User: The target is the probable glycerol dehydratase-reactivating factor small subunit from Citrobacter freundii: MSLSSPGVHLFYHSRWQGTRVLDELCWGLEEQGVPCRAICCDDHDCALALGKLAAKSSTLRVGLGLNATGDIALTHAQLPEDRALVCGHTRAGTAQIRTLGANAGQLVKVLPFSEIK

The starting design is a 92-residue minibinder: MMERFRRRLEEELRRVIRDEEAFERAWRELERRIEEADRELEASGRPLSPSIEEGLDGLVDLFVRIVRESGGVVSESEFRQFEAIMRLVLSQ

The two are predicted to dock like this:
Amino acid sequence: MSLSSPGVHLFYHSRWQGTRVLDELCWGLEEQGVPCRAICCDDHDCALALGKLAAKSSTLRVGLGLNATGDIALTHAQLPEDRALVCGHTRAGTAQIRTLGANAGQLVKVLPFSEIK
Amino acid sequence: MMERFRRRLEEELRRVIRDEEAFERAWRELERRIEEADRELEASGRPLSPSIEEGLDGLVDLFVRIVRESGGVVSESEFRQFEAIMRLVLSQ
């Protein structure tokens, strides 16, 4: 796993590998000019837990989580462990999934960049 | 509709903006933006869902940190950040 890669990290359950769901999330970020780093992680059942892990692993401090049931969470490394900013689900359709990715990119662009822990 | 969010934000910001005149100026600007968003929500007929309320709590946490890291200074840049995140949360 890249520990310092620039980009929003998306931690996802392996069932989504190679799916359009992953593509739409990443394309949403790319539309905002923000790279997406999709990382397969089966260690957690909760989308928020995956999202927090993603956020903490990224220098941009923003993360997306996608769990086995299709729940999606957008969060930030500095938020409490039980708090997401935006939630979604794969059943909402590709347009809403694309919008979640774009929201992650928008969030990165409006927050002050802090590399100090 | 957004009264609990306003009350919590005001309380938390008083702890990080210690100059009372600076706080009142900043709060006036923030309150104006919150009131505008609240009016738009009422006009749209959309309820505040539990996930939106959770996101608004997250916004308080993030914005208080932004202001603290700026040394308690709130300028146009911070007001724009606040509004952008608020609108993002409300749009879900």

Where do they meet?

Expert: All structures and binding effects described here are computed, not measured. The target offers a largely hydrophobic patch, including L79, L85, V86, L107 and V110, along with polar Q78 and charged R83. On binder helix 3, D61 forms a salt bridge with target R83, L62 lies against H76 and L79, and R65 hydrogen-bonds to Q78. On binder helix 4, Q81, A84 and L88 meet target P112, V110 and V86, respectively.

User: Taking that binder as the current lead, what do the mutations R65K and Q81L do?

Expert: They are predicted to weaken binding. Binder R65 hydrogen-bonds to target Q78 and Q81 rests on target P112, whereas the mutant cannot be placed reliably. Lysine offers fewer hydrogen-bond donors and leucine's side chain none, but either change could be responsible.

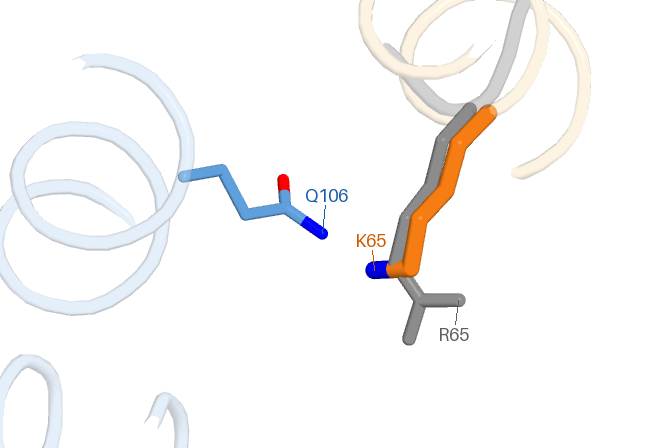
R65K with target Q106, the old binder overlaid on the new pose; the old side chain is gray, the new one orange and target residues blue. Throughout, dashed lines are the polar contacts of just the one model drawn; a bond that most other predictions lack is treated as absent in the text.

User: What about G55L with R65L?

Expert: This pair is predicted to be neutral, so the current lead stays. On binder helix 3, L55 packs against target L85 and V86, where glycine offers little. Binder L65 gives up the hydrogen bond to target Q78 but touches Q78 and F113. Other contacts shift too, and the gains may simply offset the losses.

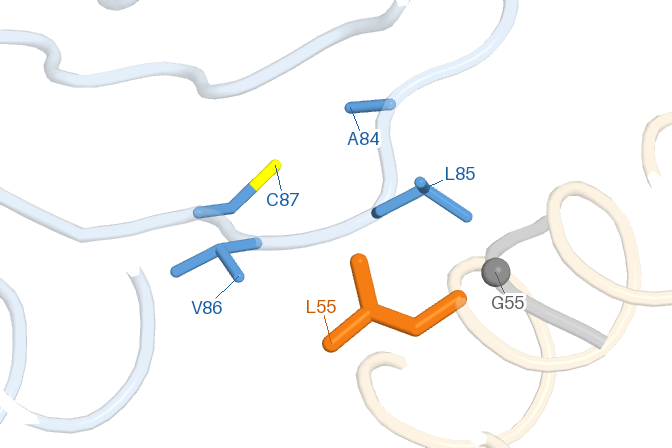
G55L with target A84, L85, V86 and C87.

User: And G58A alone?

Expert: It is inferior by the score. Binder G58, in helix 3, only grazes target L79, R83 and L85. Alanine adds just a methyl group, yet the pose becomes uncertain, and the contacts do not explain why.

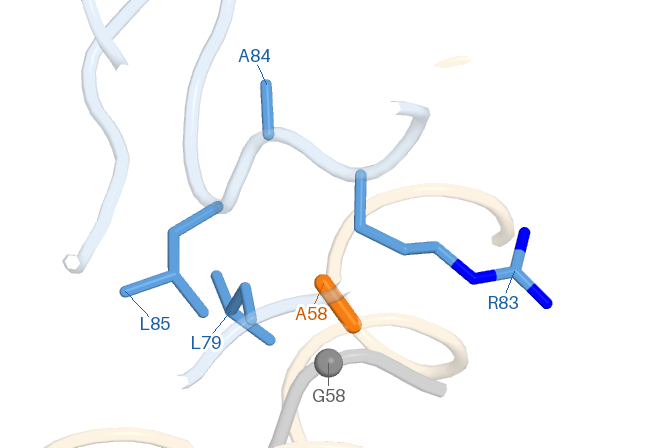
G58A with target L79, R83, A84 and L85.

User: How do E69N and I85R fare?

Expert: The prediction is weaker binding. Binder E69 brushes target Q78, and I85 lies at the edge of target L107, V110 and L111. The mutant has no dependable pose. A charge among those hydrophobic residues is plausibly costly, though its effect is not separated from that of E69N.

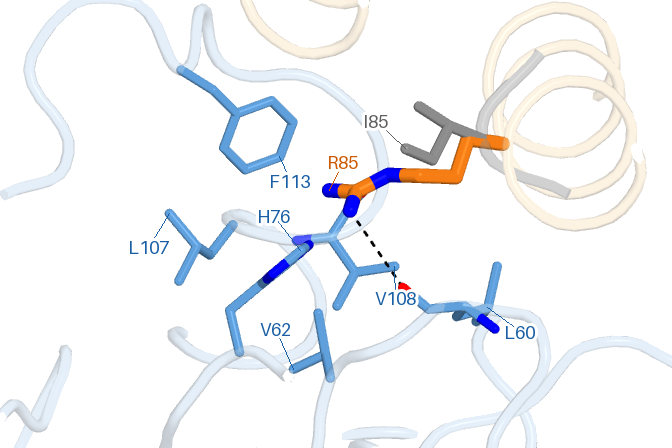
I85R with target L60, V62, H76, L107, V108 and F113, the old binder overlaid on the new pose.

User: What if D57R joins R65K and Q81L?

Expert: That combination is predicted to be deleterious. Besides altering the partners of target Q78 and P112, it replaces binder D57, which lies against target R83, with a positive residue. Repulsion is possible, but the mutant's placement is too uncertain to show it.

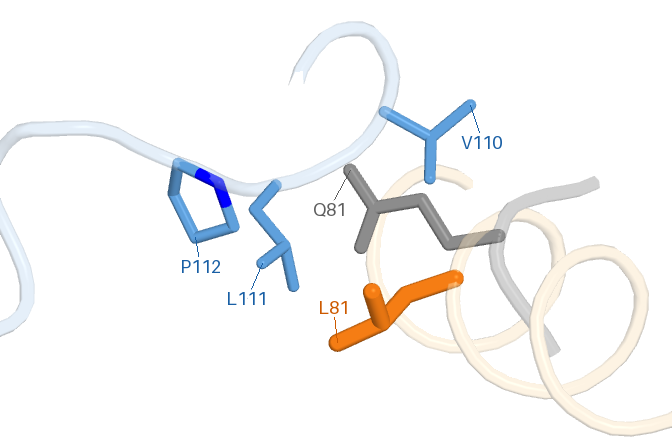
Q81L with target V110, L111 and P112.

User: How about G58A with V74I?

Expert: This mutant is slightly inferior by the score. Binder V74 sits in a loop without lasting target contact, while G58 skims target L79, R83 and L85. No trustworthy pose emerges to explain the small loss.

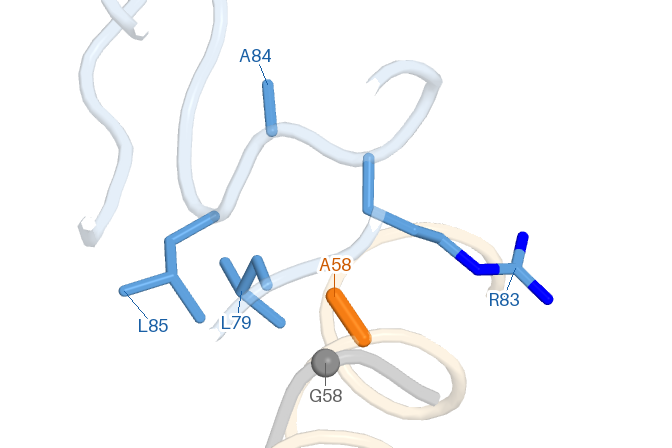
G58A with target L79, R83, A84 and L85.

User: What happens with G55V, D57R and E69R?

Expert: Binding is predicted to weaken. In the current lead, these helix 3 positions lie by target A84 and L85, R83, and Q78, respectively; their new contacts are unresolved. Branched valine may fit poorly, or the charge reversals may be unfavorable, particularly beside target R83.

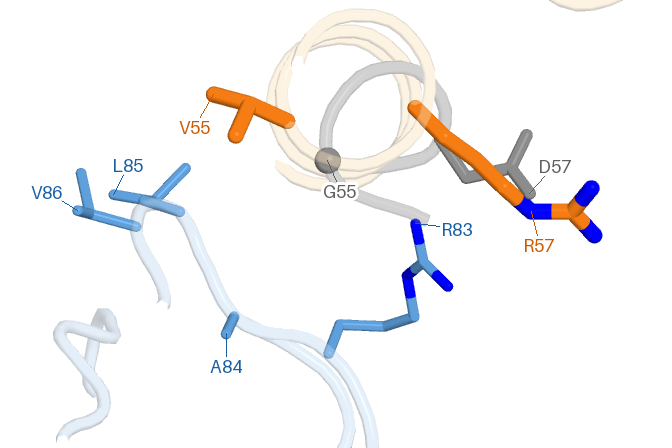
G55V and D57R with target R83, A84, L85 and V86.

User: And G58E, R65E and I66S?

Expert: Together they are predicted to be deleterious. The binder gains a charged side chain near target L79 and L85, loses the arginine that bonds to Q78, and shortens the residue resting on P112. Any of these could matter, and there is no reliable pose to distinguish them.

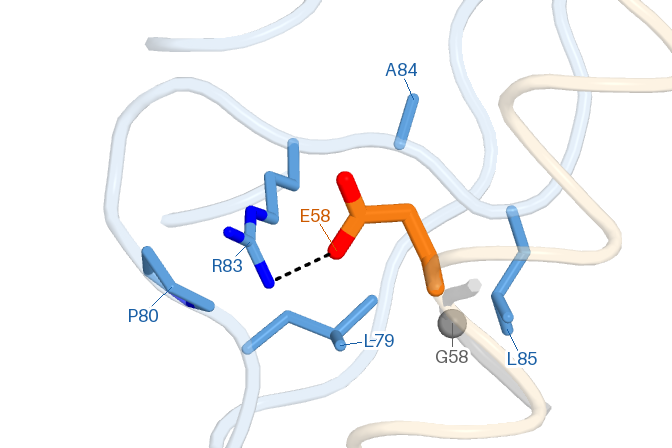
G58E with target L79, P80, R83, A84 and L85.

User: What about G58A, I66R and E83Q?

Expert: They are predicted to strengthen binding greatly, and this mutant becomes the current lead. Binder A58 now nestles against target L79, R83 and L85, which glycine only grazes. Binder position 66 trades its contact with target P112 for a hydrogen bond to Q78 and packing against L111, roles that suit arginine's polar tip and long stem. Binder position 83 makes no lasting target contact before or after. Since G58A alone is unfavorable, its value seems to depend on its companions, and no single mutation can take the credit.

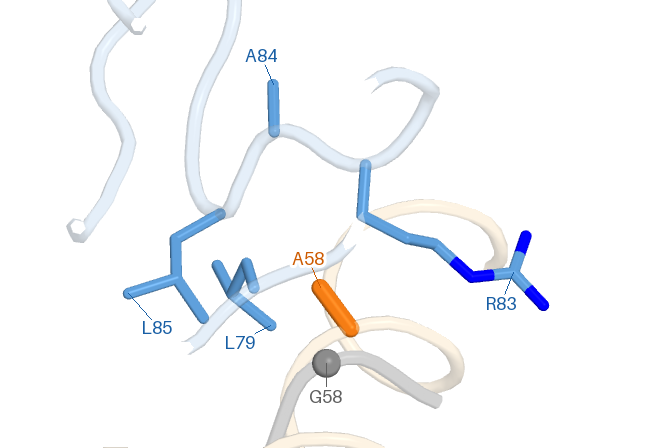
G58A with target L79, R83, A84 and L85.

User: From there, what do D57R, A58V and Q81L do?

Expert: The mutant is far inferior by the score. Valine may crowd the spot where binder A58 meets target L79, R83 and L85. However, D57R also brings positive charge near target R83, and Q81L alters a contact with V110. With the pose uncertain, the cause stays open.

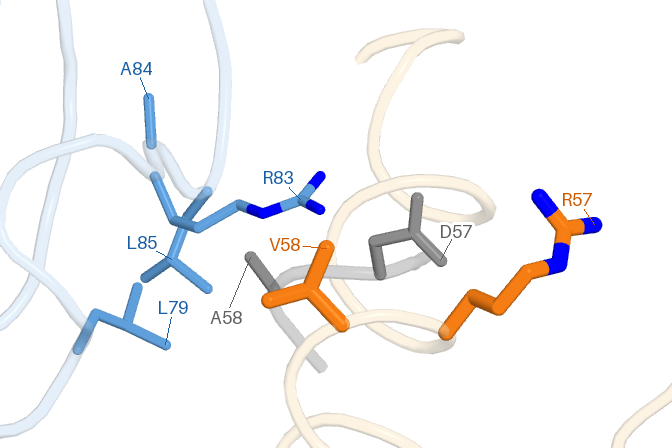
A58V and D57R with target L79, R83, A84 and L85.

User: And E54D with A58V?

Expert: Predicted binding weakens sharply. Binder E54 hardly reaches target A84, whereas A58 is well packed, so valine's extra bulk is the likelier cause. Aspartate is also a poorer helix former than glutamate, and no dependable pose settles the matter.

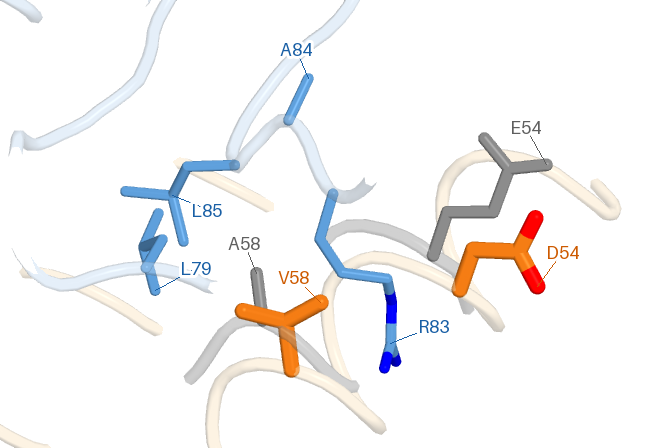
A58V and E54D with target L79, R83, A84 and L85.

User: How do A58E and A84K fare?

Expert: They are predicted to be strongly deleterious. Binder A58 lies against target L79, R83 and L85, and binder A84 against target V110. The mutant cannot be placed confidently; long, charged side chains probably suit one or both of these close contacts poorly.

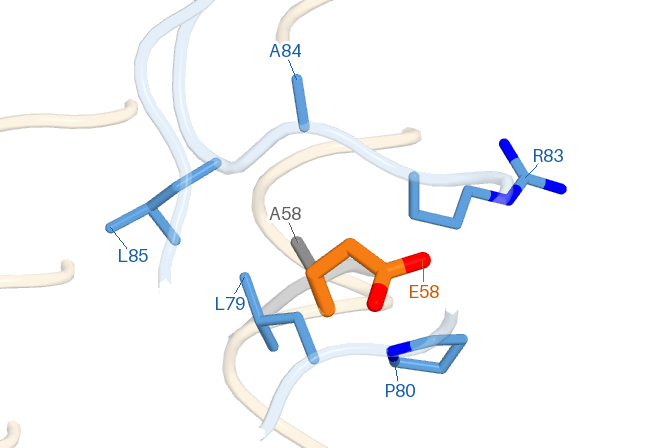
A58E with target L79, P80, R83, A84 and L85.

User: What about E78K and V89I?

Expert: This mutant is superior by the score and becomes the current lead. On binder helix 4, E78 has no stable target partner, but K78 forms a salt bridge with target E115. That glutamate also gains a salt bridge from binder R66 and a hydrogen bond from binder Q81. Binder I89, like valine, only brushes target L85. The contacts point to the charge reversal, although the mutations are not tested apart.

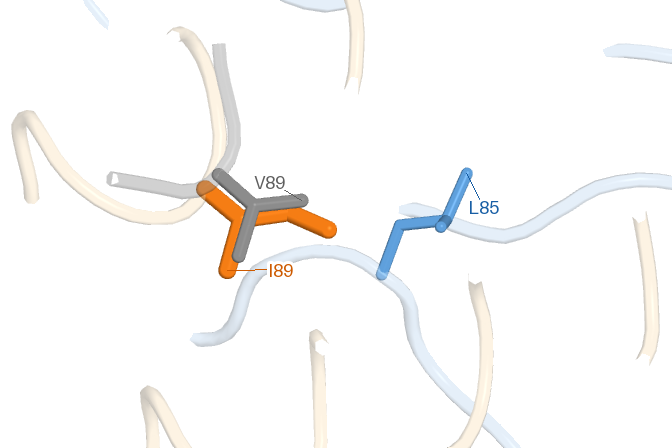
V89I with target L85.

User: And I85F?

Expert: It is predicted to be slightly beneficial and is carried into the current lead. Binder I85 contacts target L107, V110 and L111. The larger aromatic ring keeps L107 and L111, leaves V110 and reaches target V62, H76 and L85, apparently filling the hydrophobic patch more fully. Binder A84 and L88 also gain packing, and binder R8 no longer sits near the like charge of target R83. Against that, binder A58 loses target L85 and D61 loses target P80, which may help keep the gain small.

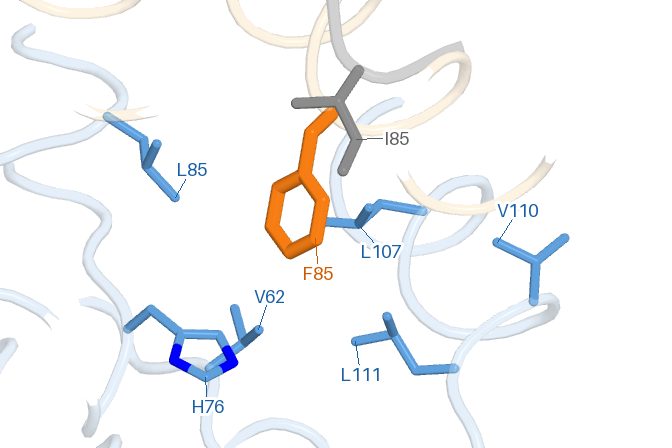
I85F with target V62, H76, L85, L107, V110 and L111.

User: What happens with A58V, L62A and F85V?

Expert: A large weakening of binding is predicted. Binder L62 covers target H76 and L79, and F85 spans the hydrophobic patch, so shrinking both probably removes packing, while valine enlarges position 58. The new contacts cannot be assigned reliably.

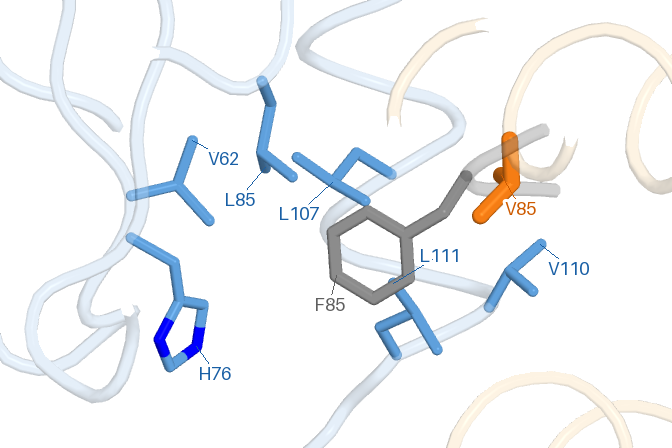
F85V with target V62, H76, L85, L107, V110 and L111.

User: How about G55M, D57E and I89M?

Expert: By the score, this mutant is far inferior. Binder G55 skims target A84 and L85, D57 makes a backbone hydrogen bond with R83, and I89 now rests on L85. All the replacements are longer, and the pose is uncertain. Bulk at binder position 55 is not a clear explanation, since leucine there is part of an earlier neutral pair.

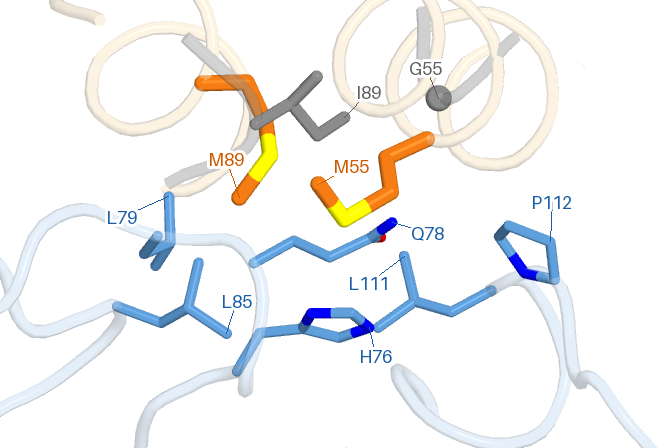
G55M and I89M with target H76, Q78, L79, L85, L111 and P112, the old binder overlaid on the new pose.

User: And A58V with I89V?

Expert: The pair is predicted to be highly deleterious. It adds bulk where binder A58 meets target L79 and R83, and trims the side chain touching target L85. No convincing pose results. Crowding at position 58 fits every mutant with valine there, though none isolates it.

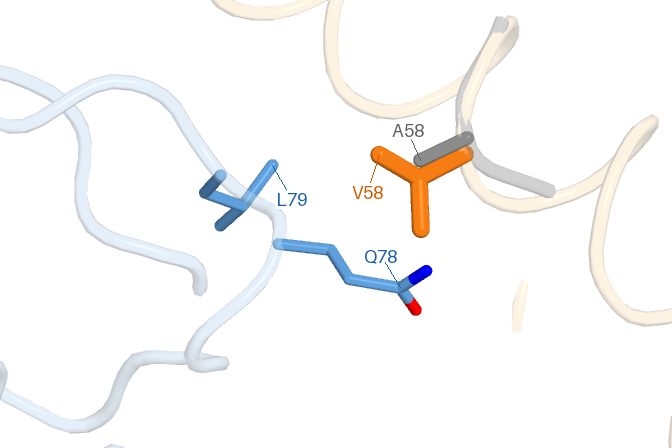
A58V with target Q78 and L79, the old binder overlaid on the new pose.

User: What do R65Y and Q81V do?

Expert: They are predicted to weaken binding greatly. In the current lead, binder R65 hydrogen-bonds to the backbone of target Q78, and Q81 to that of V110 while packing along V110, L111 and P112. Valine's side chain cannot make such a bond, and tyrosine has a different reach from arginine. Losing these bonds is a reasonable inference, but the mutant's pose is unresolved.

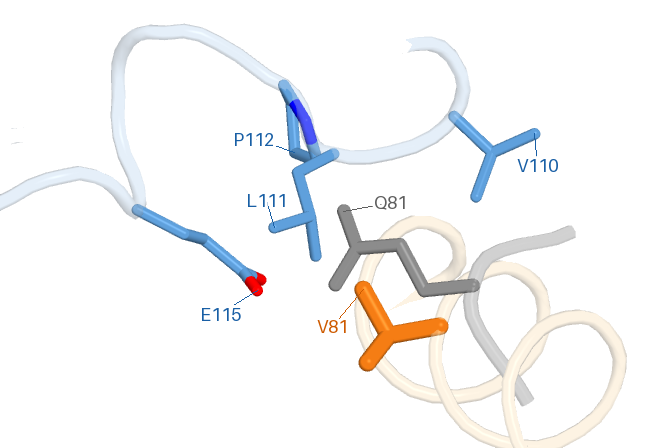
Q81V with target V110, L111, P112 and E115.

User: Which design is best overall?

Expert: The one carrying G58A, I66R, E78K, E83Q, I85F and V89I, which has a confidently modelled interface and is far superior to the start by the score: MMERFRRRLEEELRRVIRDEEAFERAWRELERRIEEADRELEASGRPLSPSIEEGLDALVDLFVRRVRESGGVVSESKFRQFQAFMRLILSQ

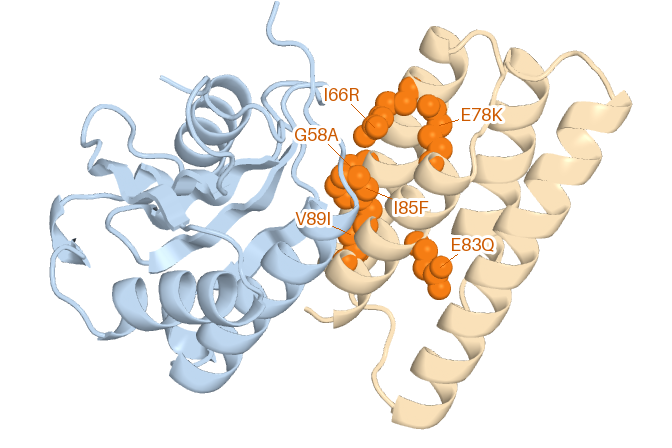
The whole final complex, with the target pale blue, the binder pale orange and side chains that differ from the start as orange spheres.

User: So what does this target want from a binder?

Expert: The predictions favor two helices presenting a hydrophobic center with polar edges. On binder helix 3, that means a small A58 against target L79 and R83, an acidic D61 paired with R83, a leucine at 62 over H76 and L79, and R65 donating a hydrogen bond to the Q78 backbone.

On binder helix 4, they favor an aromatic F85 in the patch around target V62, L85 and L107, supported by the binder's small A84 and aliphatic L88 and I89. Binder Q81 and Q92 add hydrogen bonds to the target backbone. Positive residues at binder positions 66 and 78 belong to beneficial combinations, although their salt bridges to target E115 are not among the final contacts.

The predictions disfavor combinations that put valine or glutamate at binder position 58, place positive charge at 57, 84 or 85, shrink 62 and 85, or make 81 hydrophobic. Those mutations all come in groups, so each warning is an inference, and even alanine at 58 is favored only in the company of other changes.